# Shaping a minibinder for a bacterial thiamine-binding protein domain

A lone tryptophan sits on a helix of the target, a bacterial thiamine-binding protein domain-containing protein, among methionines and beside an open strand edge. An 84-residue minibinder pairs its third strand with that edge and lays its first helix alongside.

Target sequence: MLIQFSMFPVGNKESASAEVAKVIDIIDRSGLPYKLTAMATVVEGEWEEIMNLINKCRLKLRRSNKRIYMVLTMDDRKGAKKRLTGKVQAIENKLKRKIES

Starting binder: GGSTFTLESEGFNEVRVVVNIDPSVRHVFVDFTLVDDEDDRLDLRVMRELGRLVRRMRAARSADEMRRIAEDFIRRVREIAAEQ

The predicted pose of the binder on its target:
């Protein structure tokens, strides 16, 4: 499945960039396929893997922040594989050109 | 064809749940926002219901079964919201 999520602190004790960097470091070390965008990170995996990852990120930020926001979008299609790259490839095939990704 | 179910909950974590079900491709799409702090706990019951939804939809054998699963999920999330 794919999950797009962003996670960030509310309150001014820590720099938002520094807190986001902690989340990205955890995602990168997880070994799950991911794509970082300007607004969110998309991760591919099974439900349990992704929930464990999200919980690690949440707990990390809660150590230094009283309040965090999370926005999550889940997209699950039975039998689909490598959707992180396959969605862009399917669009490029229909358009007959490369798309920035 | 497919069916879309939308739930917007006020009063806990601004959860907006949109379930788009297309039986021909067995596609589930959910979008939600959560807040976690000392006074307002992240509602892990909603997260557990999402996991249950995904598992049941992957095992579903018909469009009618998928509809019942979505309706049950929406009812359960509304019950969680009402307890806040």
């Amino acid at each position: 499945m794919l999950i797009q999520f962003s996670m960030f602190p509310v309150g001014n004790k820590e720099s938002a960039s520094a807190e986001v960097a902690k989340v990205i470091d955890i995602i990168d070390r997880s070994g799950l396929p991911y794509k970082l965008t300007a607004m969110a990170t998309v991760v591919e995996g099974e439900w349990e893997e992704i929930m464990n990852l999200i919980n690690k990120c949440r707990l990390k930020l809660r150590r230094s922040n009283k309040r965090i926001y999370m926005v999550l979008t889940m997209d699950d299609r039975k039998g689909a594989k490598k959707r992180l790259t396959g969605k862009v490839q399917a669009i490029e095939n229909k358009l007959k050109r490369k798309i920035e990704s | 064809g497919g069916s879309t179910f939308t739930l917007e909950s006020e009063g806990f974590n601004e959860v907006r749940v949109v379930v788009n079900i297309d039986p021909s491709v067995r596609h589930v799409f959910v979008d939600f926002t959560l807040v976690d702090d000392e006074d307002d706990r992240l509602d892990l019951r909603v997260m557990r219901e999402l996991g249950r939804l995904v598992r049941r939809m992957r095992a579903a054998r018909s469009a009618d079964e998928m509809r019942r699963i979505a309706e049950d999920f929406i009812r359960r999330v509304r019950e969680i919201a009402a307890e806040q």

Every structure and every effect on binding here is computed, a judgment of a predicted interface and not a measurement. Each design is compared with the parent sequence, the best so far, and its substitutions carry forward only if it ranks better.

## F32Y and V35I

What do F32Y and V35I do on the binder's pairing strand?

Computed binding stays about level. Y32 keeps the backbone hydrogen bond and packing with target L72, and I35 still rests on target R67 and Y69.

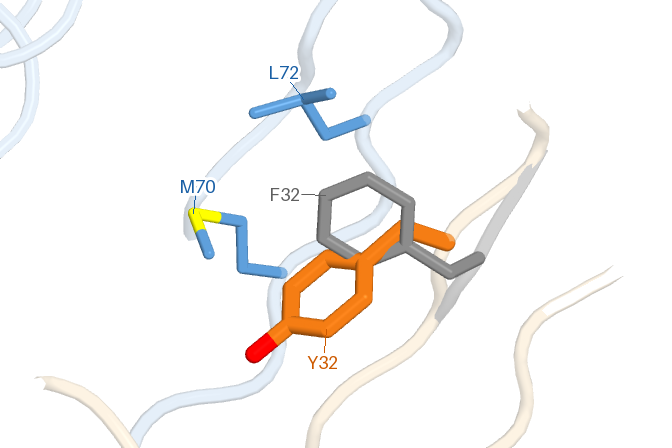
F32Y near target M70 and L72, with the old side chain gray, the new one orange and target residues blue. Only one of the repeated predictions is pictured each time, with dashes for its possible hydrogen bonds; only those that persist from model to model count as bonds in the text.

## V30T and L34V

How does the strand respond to V30T and L34V?

The design ranks about the same. Both residues keep their backbone bonds and packing, T30 with target M74 and V34 with target M70.

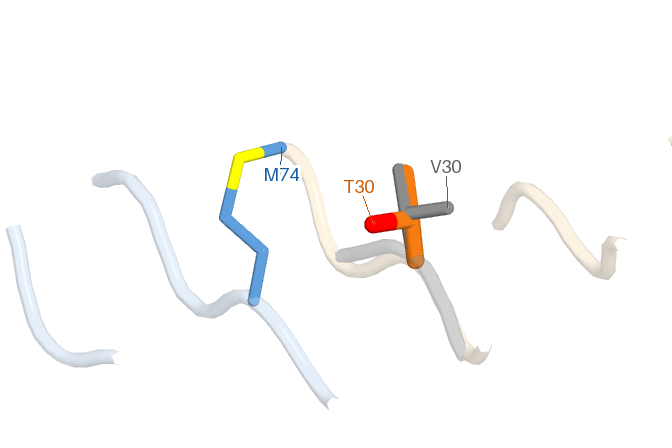
V30T beside target M74.

## F29I and D36W

What happens with F29I and D36W?

The modelled interface improves, and both join the parent sequence. At the strand's end, D36 forms salt bridges with target R58 and R62, whereas W36 lies against target M7, R58, I68 and M70. I29 touches target D75 but loses T73. Burying nonpolar surface under the large ring plausibly helps, though neither substitution is tested alone.

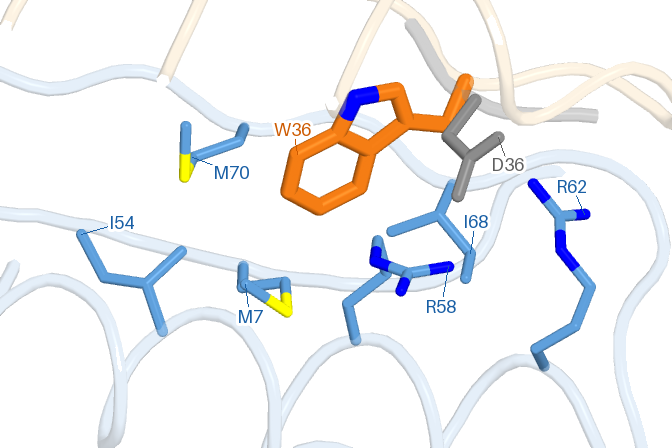
D36W among target M7, I54, R58, R62, I68 and M70.

## V30S and G51E

What if V30S on the strand accompanies G51E on the helix?

The design is predicted to bind worse. Serine keeps the backbone bond to target M74 but loses the packing that valine and threonine provide. E51 brings a charge against target W47, which glycine only grazes. Either could be responsible.

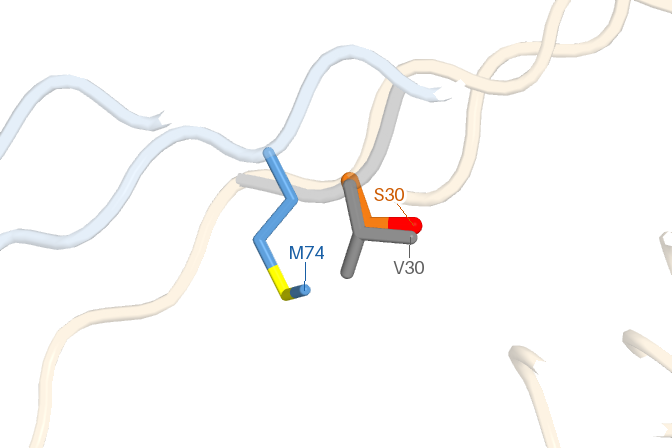
V30S beside target M74.

## D31Q and E38Q

What comes of neutralizing two binder acids with D31Q and E38Q?

The ranking hardly moves. Q31 trades a hydrogen bond to target T73 for packing, and Q38, in the loop after the strand, gives up a salt bridge to target K66. Neither bond seems essential.

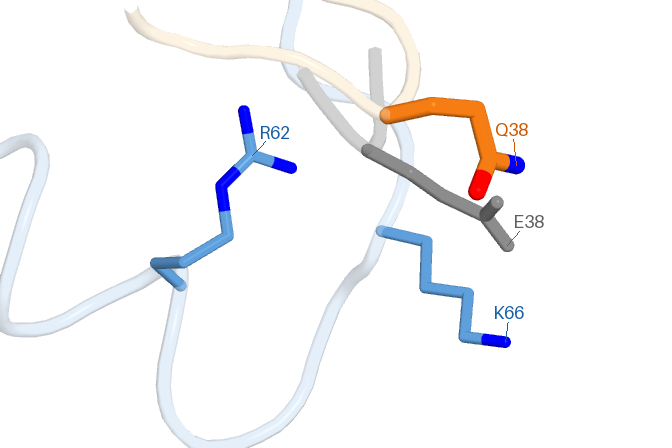
E38Q near target R62 and K66.

## E38V and L44D

How do E38V in the loop and L44D in the helix fare?

The calculation disfavors them. V38 loses the salt bridge to target K66 and gains a backbone bond to target R62. D44 replaces packing on target R58 with a salt bridge, and binder D43 gains one to that arginine as binder D40 loses its own. The reshuffled charges may not repay the lost packing.

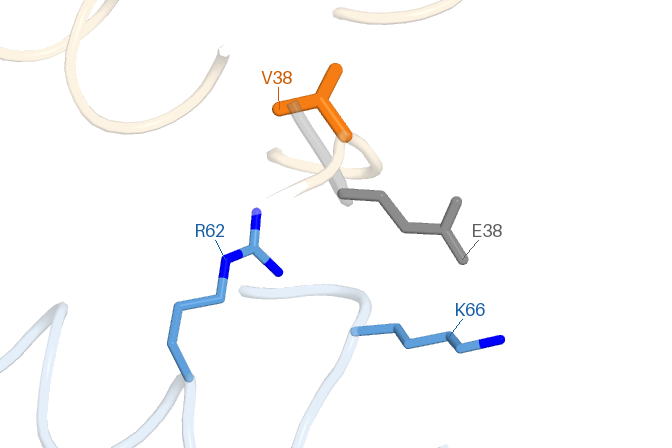
E38V near target R62 and K66.

## F12P

Does F12P, in a binder loop, make a difference?

Computed binding goes up, and P12 is kept. Phenylalanine has no lasting contact with the target, while the backbone of P12 hydrogen-bonds to target R67. Proline restricts backbone motion, so it may hold the loop in a suitable shape.

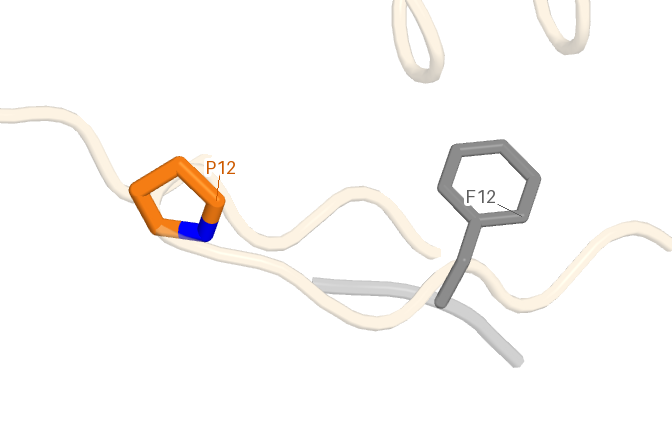
F12P, with the old binder overlaid on the new pose and no target residue near enough to draw.

## H27T and D31L

What follows from H27T and D31L on the strand?

The design ranks far worse. H27 hydrogen-bonds to target D75 and lies against both D75 and R77; threonine retains only the R77 contact. L31 cannot form aspartate's bond to target T73. Since the D31Q design tolerates that loss, H27T is the likelier cause, though it is not isolated.

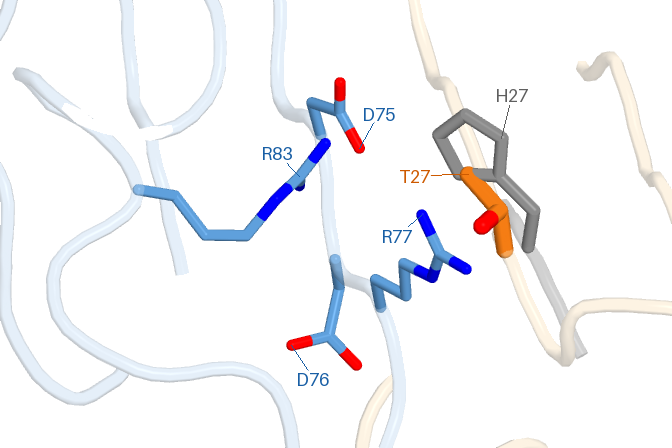
H27T near target D75, D76, R77 and R83.

## M47W and R58L

How does the binder's helix take M47W and R58L?

The modelled interface deteriorates sharply, and the binder cannot be placed reliably. In the parent sequence, binder M47 nestles against target W47, I54 and L72, while binder R58 forms salt bridges with target E46 and D76. Crowding or lost charge pairing could be to blame, but there are no dependable new contacts to judge by.

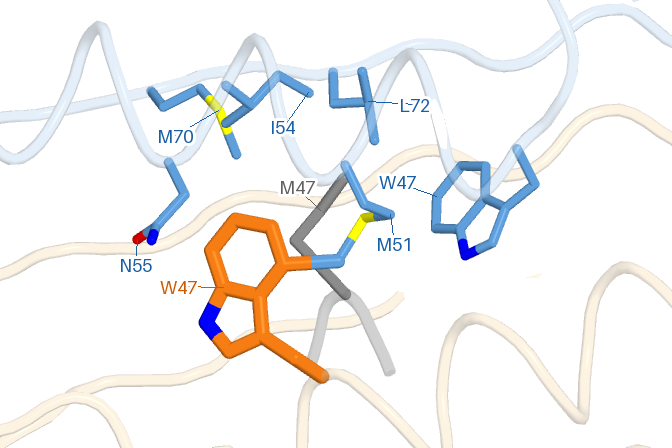
Binder M47W among target W47, M51, I54, N55, M70 and L72.

## V28K and M47L

What about V28K together with M47L?

Computed binding drops steeply. K28 keeps the backbone bond to target D76, but L47 meets polar target N55 in place of methionine's nonpolar partners. Branched leucine may fit that patch less well than flexible methionine, although the added lysine could also matter.

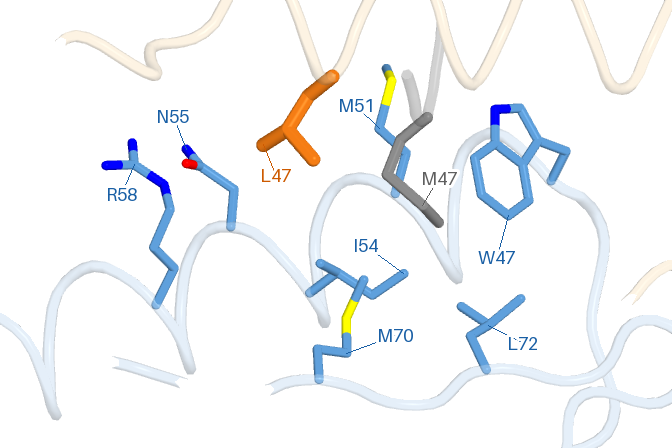
Binder M47L near target W47, M51, I54, N55 and L72.

## V28A and E38L

Where does a design with V28A and E38L rank?

It ranks worse than the parent sequence. A28 still pairs with target D76, while L38 leaves target K66 for a backbone bond to target R62. Binder W36 loses its backbone bond to target I68, suggesting that the strand's end loosens.

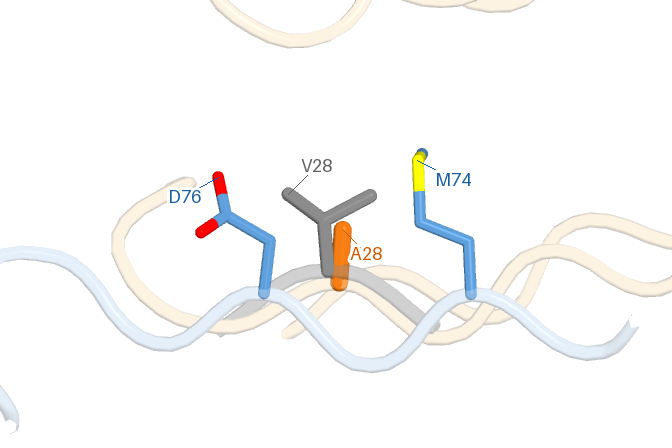
V28A near target M74 and D76.

## F32L and D43F

What results from F32L on the strand and D43F on the helix?

The calculation favors the pair, and both carry forward. D43 forms a salt bridge with target R58, whereas F43 spreads over target M51, I54, R58 and M70. L32 releases target M70 but stays on L72. The ring probably suits this largely nonpolar patch, and the smaller leucine may make room for it, but their shares cannot be separated.

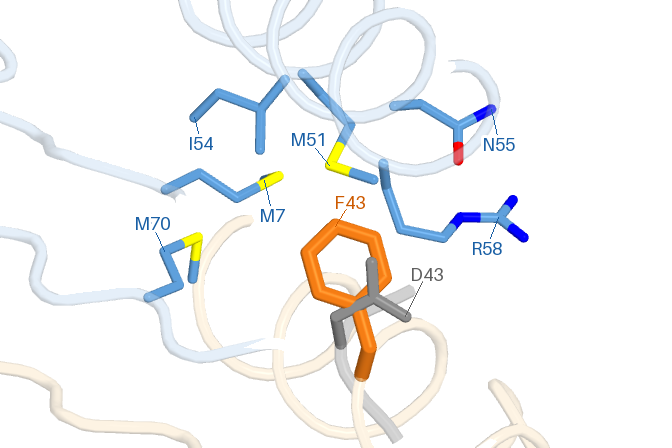
D43F among target M7, M51, I54, N55, R58 and M70.

## V28N

What does V28N do alone?

Predicted binding is essentially unchanged. Asparagine loses valine's contact with target M74 but preserves the backbone bond to target D76, so that side-chain packing appears dispensable.

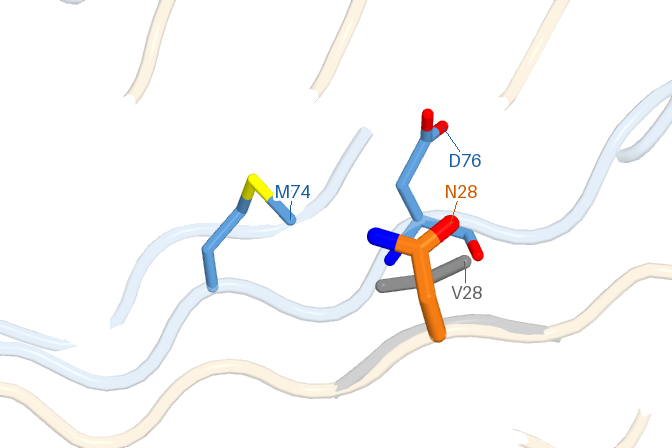
V28N near target M74 and D76.

## L50M

Does L50M on the helix shift the ranking?

Not appreciably. Methionine stays on target W47 and also reaches target M74, while binder L32 slips off target L72. The gain and loss may cancel.

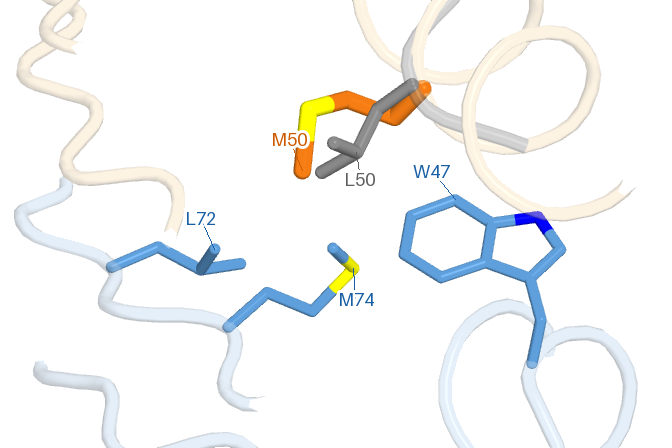
L50M near target W47, L72 and M74.

## D31V

How does D31V fare by itself?

The calculation shows no real preference. Valine gives up the hydrogen bond to target T73 and only brushes the target strand, further evidence that this bond contributes little.

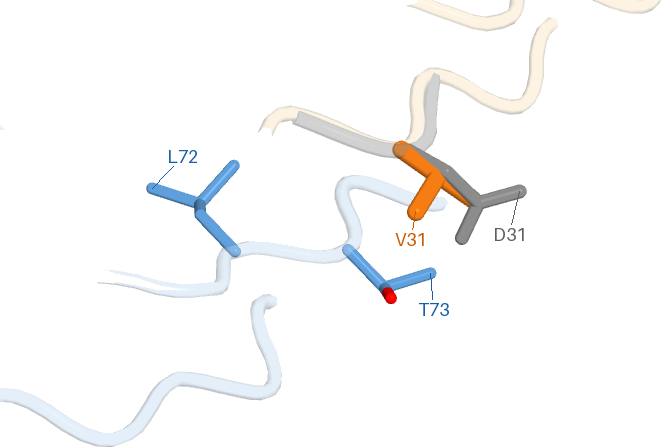
D31V near target L72 and T73.

## L32V and L34I

What is the effect of L32V and L34I?

The modelled interface holds steady. Both residues branch close to the backbone, a shape that suits strands, and they retain their bonds and packing with target L72 and M70, respectively.

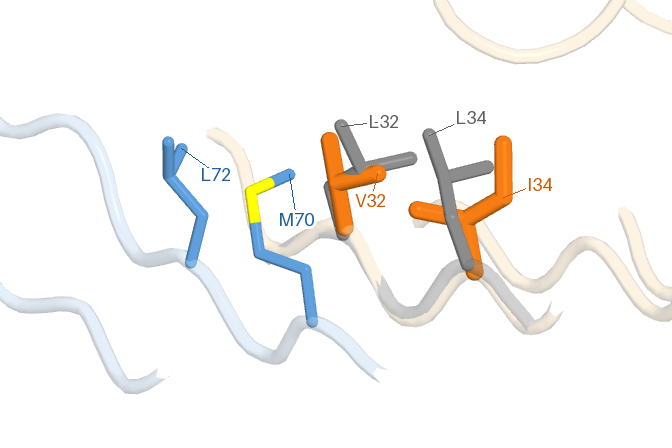
L32V and L34I beside target M70 and L72.

## W36L and D40F

What happens when W36L is paired with D40F?

Computed binding goes down. L36 holds target I68 but no longer reaches M70. On the helix, F40 lies against target R58, R62 and I68 without aspartate's salt bridges to those arginines. Either loss could explain the result.

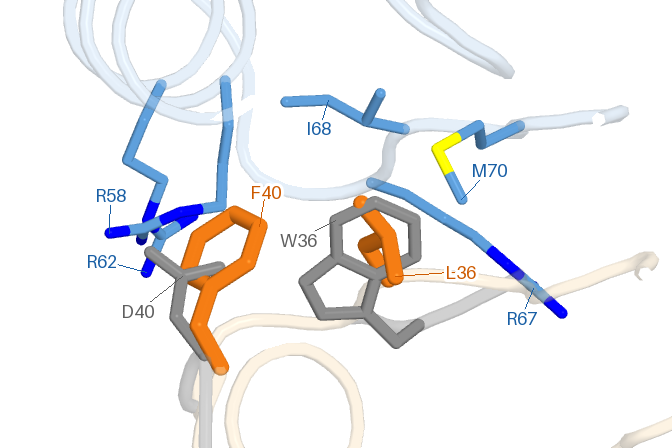
W36L and D40F near target R58, R62, R67, I68 and M70.

## What does this target want from a binder?

The best design carries F12P, F29I, F32L, D36W and D43F. It is predicted to bind far better than the starting binder, with a confidently modelled interface.

Its sequence: GGSTFTLESEGPNEVRVVVNIDPSVRHVIVDLTLVWDEDDRLFLRVMRELGRLVRRMRAARSADEMRRIAEDFIRRVREIAAEQ

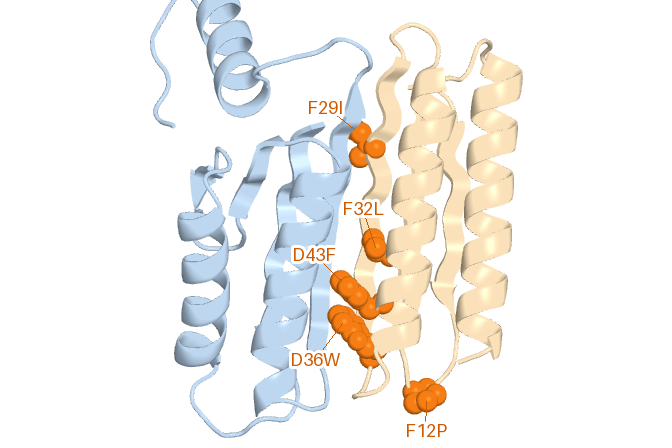
The final complex, with the target pale blue, the binder pale orange and side chains that differ from the start as orange spheres.

The predictions favor a binder strand whose even positions from 26 to 38 pair through the backbone with the target from K78 back to K66. Binder positions 30, 32 and 34 accept several side chains that pack against target M74, L72 and M70, and position 31 is permissive. The preferred designs have histidine at 27, tryptophan at 36 and proline at loop position 12.

On the binder's helix, the calculation favors a nonpolar middle, with F43, M47 and leucine or methionine at 50 covering the patch around target W47, M51 and I54. Complementary charges flank it: binder D40 faces target R58 and R62, and binder R58 faces target E46 and D76.

The predictions argue most strongly against replacing binder H27, M47 or R58. They also disfavor designs with serine at 30, a nonpolar residue at 38 or 40, leucine at 36, lysine or alanine at 28, or an acid at 44 or 51. All of these warnings come from paired substitutions, so the blame for any one remains an inference.